The starting design is a 93-residue minibinder that lays a strand along the edge of its target's sheet and rests a helix against the target's helical face. The target is a DUF2634 domain-containing protein from Carboxydocella sp. ULO1.

Target sequence: IYSTDYGTEIEQALSQKTRRTLEAELERAITESLLADLRTERVTDYAFEWEGDVVKVSFTAVPVIGPPERMEV

Starting binder: PPPPPEIRIRIIINLRPDRDDDDDDDRRRLRLRIIIEFRLPGAPPGEPPNVLEFDPEADPVTGRRGIFRAARRAARRLLRALRDYLREWRRRQ

Folding the sequences together gives this model.
Amino acid sequence: IYSTDYGTEIEQALSQKTRRTLEAELERAITESLLADLRTERVTDYAFEWEGDVVKVSFTAVPVIGPPERMEV
Amino acid sequence: PPPPPEIRIRIIINLRPDRDDDDDDDRRRLRLRIIIEFRLPGAPPGEPPNVLEFDPEADPVTGRRGIFRAARRAARRLLRALRDYLREWRRRQ
């Protein structure tokens, strides 16, 4: 059992690492989904805002205009 | 065809929903709310963007212009993929 100071540092680091990891995974998952489903040209301007257990993810999607040339078999 | 509008998306994710505010009768479900903001090309400066809000439980199907159709499709796909990905991510923690 470590001192209170040690426990606090581990908890803070774990929380920060967890948040950064989640942000990276969210960015990857969102970008992949939009590029695959909406025919999105790009996804930019990611922003993450944490309020306790709530995360607000903001980003800009620029869709591709025009019908796909090959959608089915 | 005209250039597409820029679509600003904001996803609000509650990782630990309140037990009193739990709509479901069991599981620790992620609570998602998707807000899509978009602006038509040539809109006057200072005009607020158009705003669409989607509730995962309220995703009705209605006829819409191409912009609304694209936004709704993106939100639906994004919501499903995001839920599956975050659920797997939580399992790995």

Binder Ile7, Ile9, Ile11 and Ile13 form backbone hydrogen bonds with target Ala61, Phe59, Val57 and Val55. On the binder's helix, Leu78 and Leu82 cover target Ile30 and Leu26. All structures and binding effects here are computed and would need confirming by experiment. Each variant is compared with the template, the best design so far.

The first variant is P3D+P4L+R10Y+A81K. Binder Pro4 rests on target Ile65, while Pro3, Arg10 and Ala81 only graze the target. Predicted binding is essentially unchanged, and the template stays. Leu4 keeps the Ile65 contact and Tyr10 meets target Ser58, but Asp3 and Lys81 find no lasting partner.

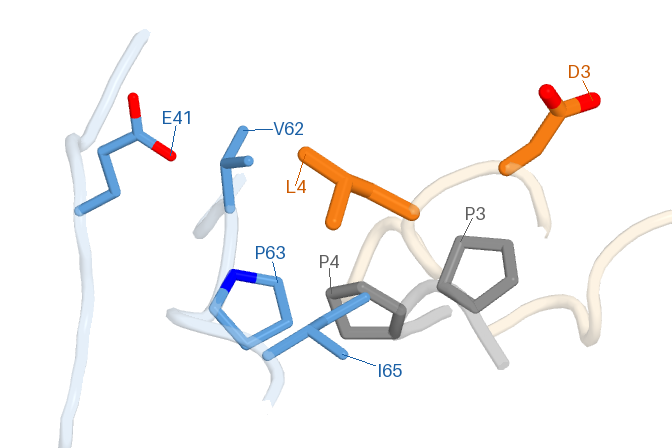
P4L and P3D near target Val62, Pro63 and Ile65, with old side chains in gray, new ones in orange and target residues in blue. Each close-up shows one of several predicted models, with close polar atoms joined by dashes; the text counts only contacts that most of the models share.

I7N+I13R+R77H+W89K replaces binder residues that touch target Pro63, Leu26 and Val55, Asp37, and Thr18, respectively. It scores far below the template, and no reliable pose emerges. Putting polar groups into hydrophobic contacts while disturbing the salt bridge to Asp37 is a plausible cause, though no single change can be blamed.

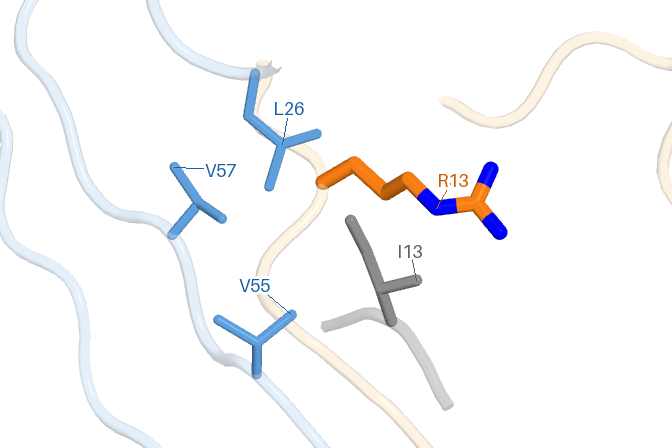
I13R laid onto the earlier pose, beside target Leu26, Val55 and Val57.

A71V enlarges a helix residue that has no consistent target contact. Predicted binding is improved, and this becomes the template. Val71 only brushes target Leu26, Ala29 and Ile30, but the pose shifts. Binder Arg64 now pairs with target Glu25, Phe68 reaches Leu26, and Leu86 meets Pro63. The benefit probably comes from reseating the helix more than from valine's own contacts.

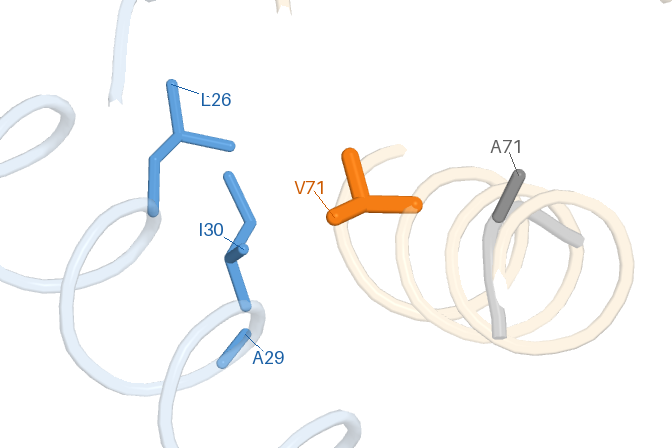
A71V by target Leu26, Ala29 and Ile30, with the old binder laid onto the new pose.

In I12N+R28P+F68R+L86V, binder Ile12 starts out against target Lys56, Phe68 against Leu22, Glu25 and Leu26, and Leu86 against Pro63. Arg28 has no steady partner. The variant is far inferior by the score and cannot be placed with confidence. A charge beside the target's leucines may contribute, as may the loss of hydrophobic surface elsewhere.

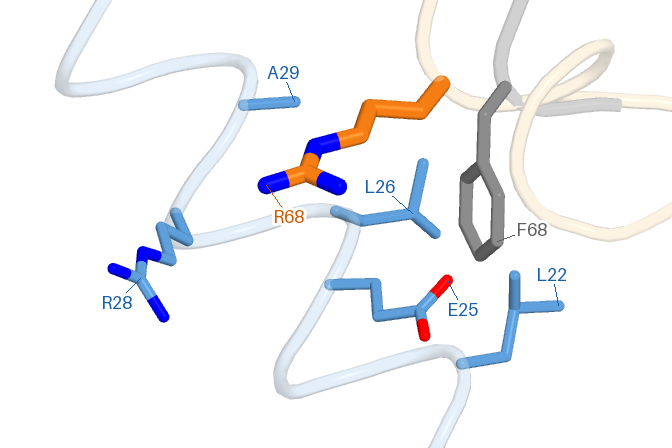
F68R with target Leu22, Glu25, Leu26 and Ala29.

L15A trims the binder residue just past the strand, which lies against target Trp50 and hydrogen-bonds to the Asp53 backbone. The change is expected to hurt greatly. Ala15 keeps the hydrogen bond but touches target Ile10 instead of Trp50, and in the shifted pose binder Pro4 leaves Ile65. Leucine's reach to the aromatic ring seems to anchor this end of the strand.

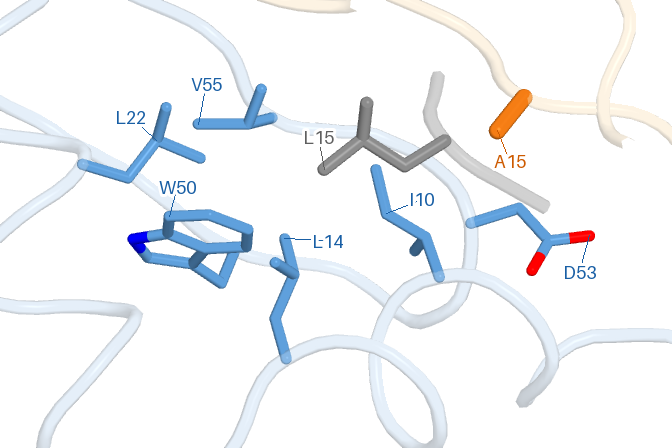
L15A among target Ile10, Leu22, Trp50 and Asp53.

At the strand's other end, E6P replaces a glutamate lying across target Thr60 and Val62. This scores below the template. Pro6 makes only glancing contacts, and as the pose moves, binder Phe68 loses target Leu26. New contacts from binder Pro4 and Leu86 do not compensate. Proline probably lacks the length to cover this part of the sheet.

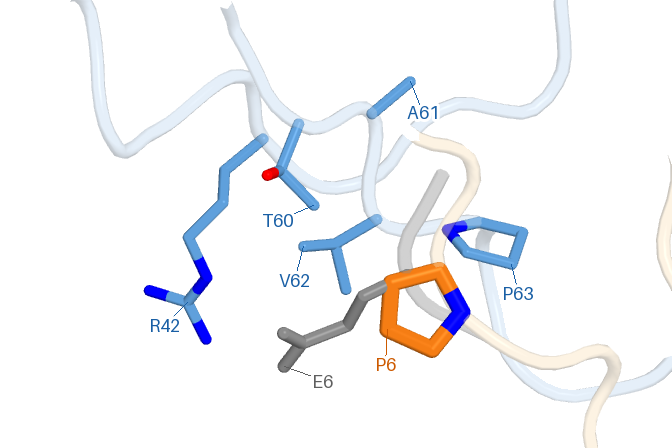
E6P near target Thr60, Ala61, Val62 and Pro63.

Next comes I9L+R28V+R64H+L86Y. Binder Ile9 sits on target Phe59, Arg64 pairs with Glu25, Leu86 touches Pro63, and Arg28 is free of the target. Predicted binding is sharply reduced. Leu9 holds Phe59 and adds Ala61, but Val28, His64 and Tyr86 make no stable contact, and the pose shifts. The lost salt bridge and Pro63 contact are both suspects.

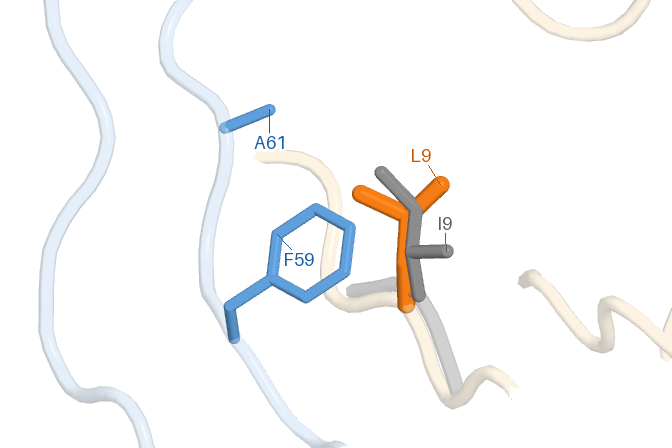
I9L beside target Phe59 and Ala61.

P4R changes the binder proline resting on target Ile65. The result is inferior by the score. Arg4 ends up close to target Arg42, and binder Phe68 loses Leu26. Since leucine was accepted here in a mixed variant, repulsion between positive charges is a likelier explanation than a need for proline.

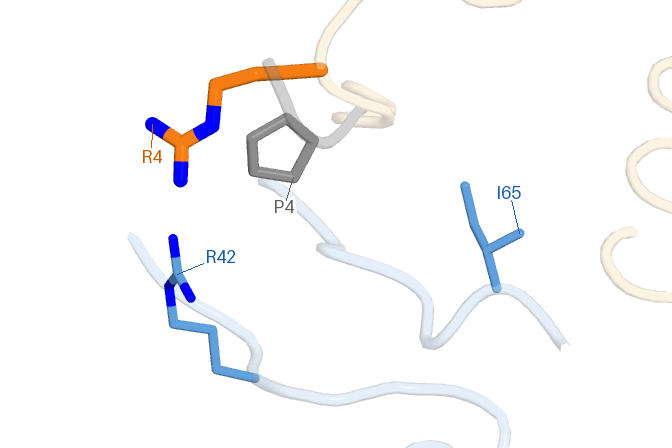
P4R with target Arg42 and Ile65.

E6G removes the binder side chain covering target Thr60 and Val62. It is expected to hurt. Gly6 merely skims the target from Thr60 to Pro63. Flexible glycine and rigid proline both fall short, which suggests that the missing glutamate side chain is what matters.

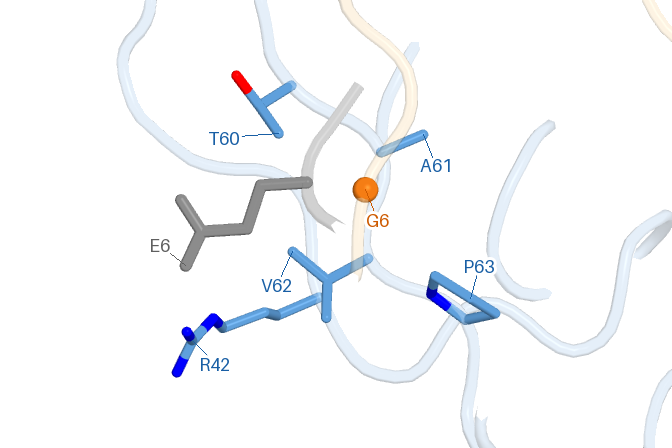
E6G near target Arg42, Thr60, Val62 and Pro63.

L86F puts a ring in place of the binder leucine touching target Pro63. Predicted binding stays about level, so the template is retained. Phe86 keeps the same partner, and binder Arg16 picks up target Ile10. The site appears to accept a larger hydrophobic group without rewarding it.

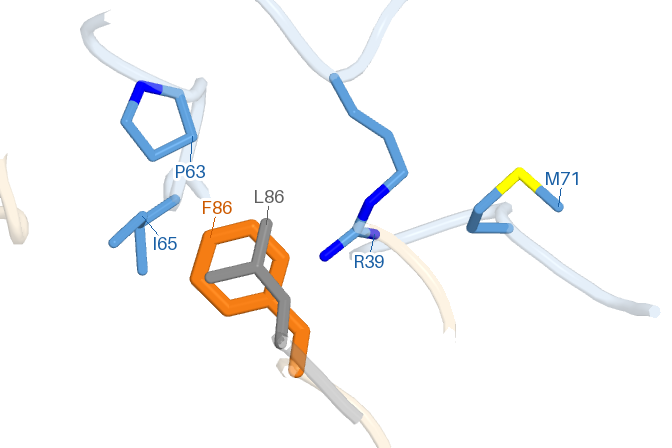
L86F near target Arg39, Pro63, Ile65 and Met71.

P3I+P5V+I9V+F68V spans the binder's tail, strand and helix. Pro3 has no regular partner, Pro5 touches target Pro63 and Ile65, Ile9 lies on Phe59, and Phe68 covers Leu22, Glu25 and Leu26. The variant scores above the template and replaces it. Val5 keeps Ile65, Val9 keeps Phe59, and Val68 keeps Glu25 and Leu26, while Ile3 remains unengaged.

The pose shifts, bringing binder Arg64 against target Thr21 and Glu25, and Arg72 against Ala29. Binder Pro4, Ile11 and Ile13 each give up some packing. Smaller side chains may let the helix settle, and removing prolines frees backbone NH groups, but the credit belongs to the set.

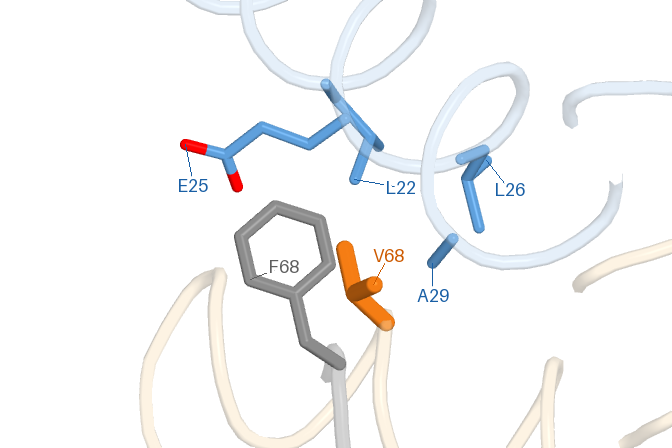
F68V with target Leu22, Glu25, Leu26 and Ala29.

I7V shortens a binder strand residue that hydrogen-bonds to target Ala61 and leans on Pro63. The change is expected to help and is carried forward. Val7 has the same partners, so its contacts do not explain the gain. A compact, beta-branched side chain may simply fit the paired strands better.

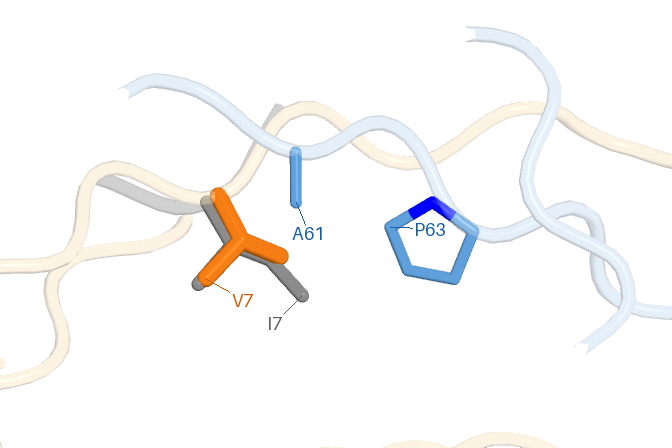
I7V beside target Ala61 and Pro63.

E6L+R16H+R72H+R90K alters four charged binder residues. In the current template, Glu6 pairs with target Arg42, Arg16 pairs with Asp53, and Arg72 lies on Ala29 and Ser33. Arg90 runs along the target loop from Ile65 to Pro68, hydrogen-bonding to its backbone. Predicted binding is greatly reduced.

Both salt bridges vanish, Lys90 holds only Ile65 and Gly66, and binder Ile3, Val5 and Arg8 lose hydrogen bonds to the target backbone. His72 gains a bond to Ser33, apparently too little to offset the combined losses.

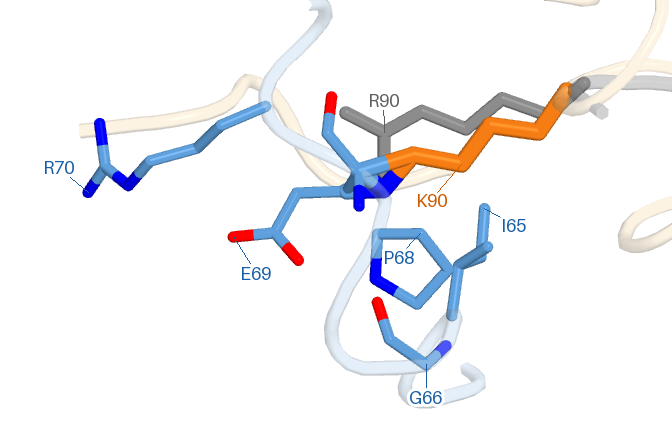
R90K near target Ile65, Gly66 and Pro68, with the old binder laid onto the new pose.

R90P changes only the binder arginine that grips target Ile65 through Pro68. It scores far below the template. Pro90 makes no sustained contact, and binder Glu6 loses its salt bridge to target Arg42. Proline cannot supply arginine's reach or hydrogen-bond donors, and it may also distort the end of the helix.

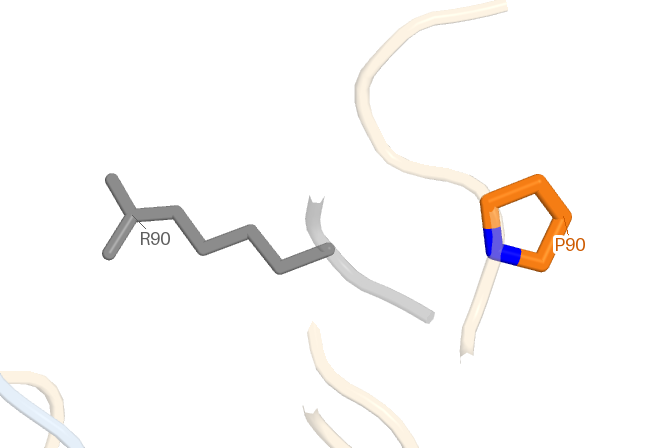
R90P with the old binder laid onto the new pose and no target residue close enough to draw.

In V7N+I12M+R72F+L79V, the outgoing binder residues touch target Ala61 and Pro63, Lys56, Ala29 and Ser33, and Leu34, respectively. The combination is expected to hurt badly. Asn7 keeps its backbone bond but loses Pro63, while Met12 adds Val54. Phe72 moves to target Thr21, Leu22 and Glu25, and Val79 to Ala29, suggesting that the helix has slid. New contacts appear elsewhere, but the tail's backbone bonds and the Glu6 salt bridge are gone.

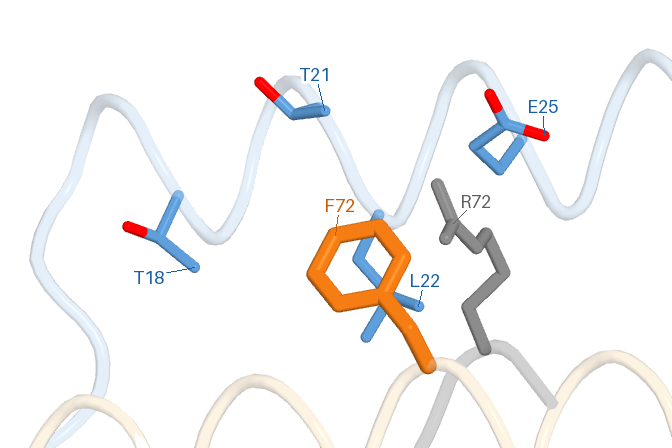
R72F by target Thr18, Thr21, Leu22 and Glu25, with the old binder laid onto the new pose.

V7L revisits the binder valine next to target Ala61 and Pro63. The variant is inferior by the score. Leu7 adds packing on Ala61, and binder Arg16 and Leu79 reach target Ile10 and Leu38. However, binder Val5 and Arg90 each lose a hydrogen bond, and Arg16 loses its salt bridge. With valine ahead of both isoleucine and leucine, extra bulk here seems to disturb the surrounding fit.

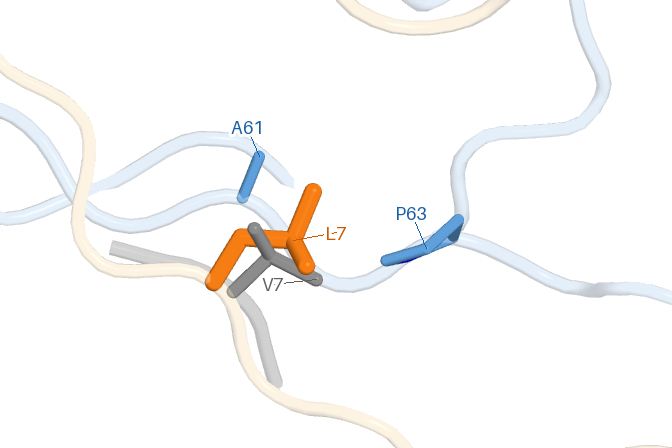
V7L beside target Ala61 and Pro63.

The best design overall carries P3I+P5V+I7V+I9V+F68V+A71V. It scores far above the starting design, and its interface is predicted with confidence.

Final binder: PPIPVEVRVRIIINLRPDRDDDDDDDRRRLRLRIIIEFRLPGAPPGEPPNVLEFDPEADPVTGRRGIVRAVRRAARRLLRALRDYLREWRRRQ

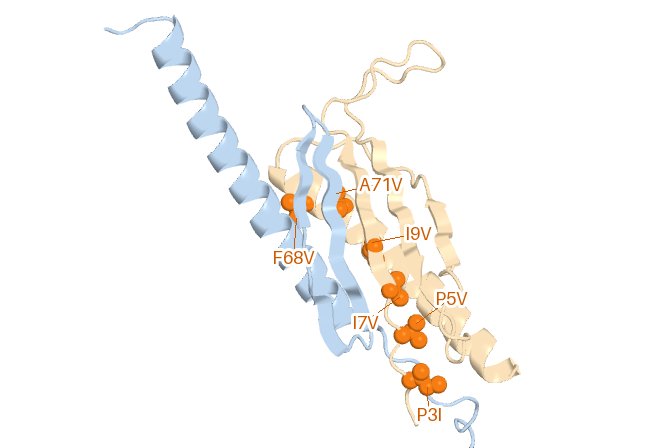
The final complex, with the target in pale blue, the binder in pale orange and side chains that differ from the start as orange spheres.

Against this target, the predictions favor an extended backbone pairing, from binder Ile3 at target Ile65 to binder Leu15 at target Asp53. Binder position 7 does best with compact valine, and position 15 needs leucine's hydrophobic reach to target Trp50. On the binder helix, valine at 71 is favored over alanine beside target Leu26. The valines at 5, 9 and 68 are supported only as part of a group.

Around that core, the predictions favor keeping Glu6 by target Arg42 and Val62, and Arg90 along the target's Ile65 loop. Binder Arg16 and Arg64 complement target Asp53 and Glu25, although neither was tested alone. The modelled results argue against a positive charge at binder position 4, proline or glycine at 6, extra bulk at 7, alanine at 15 and proline at 90.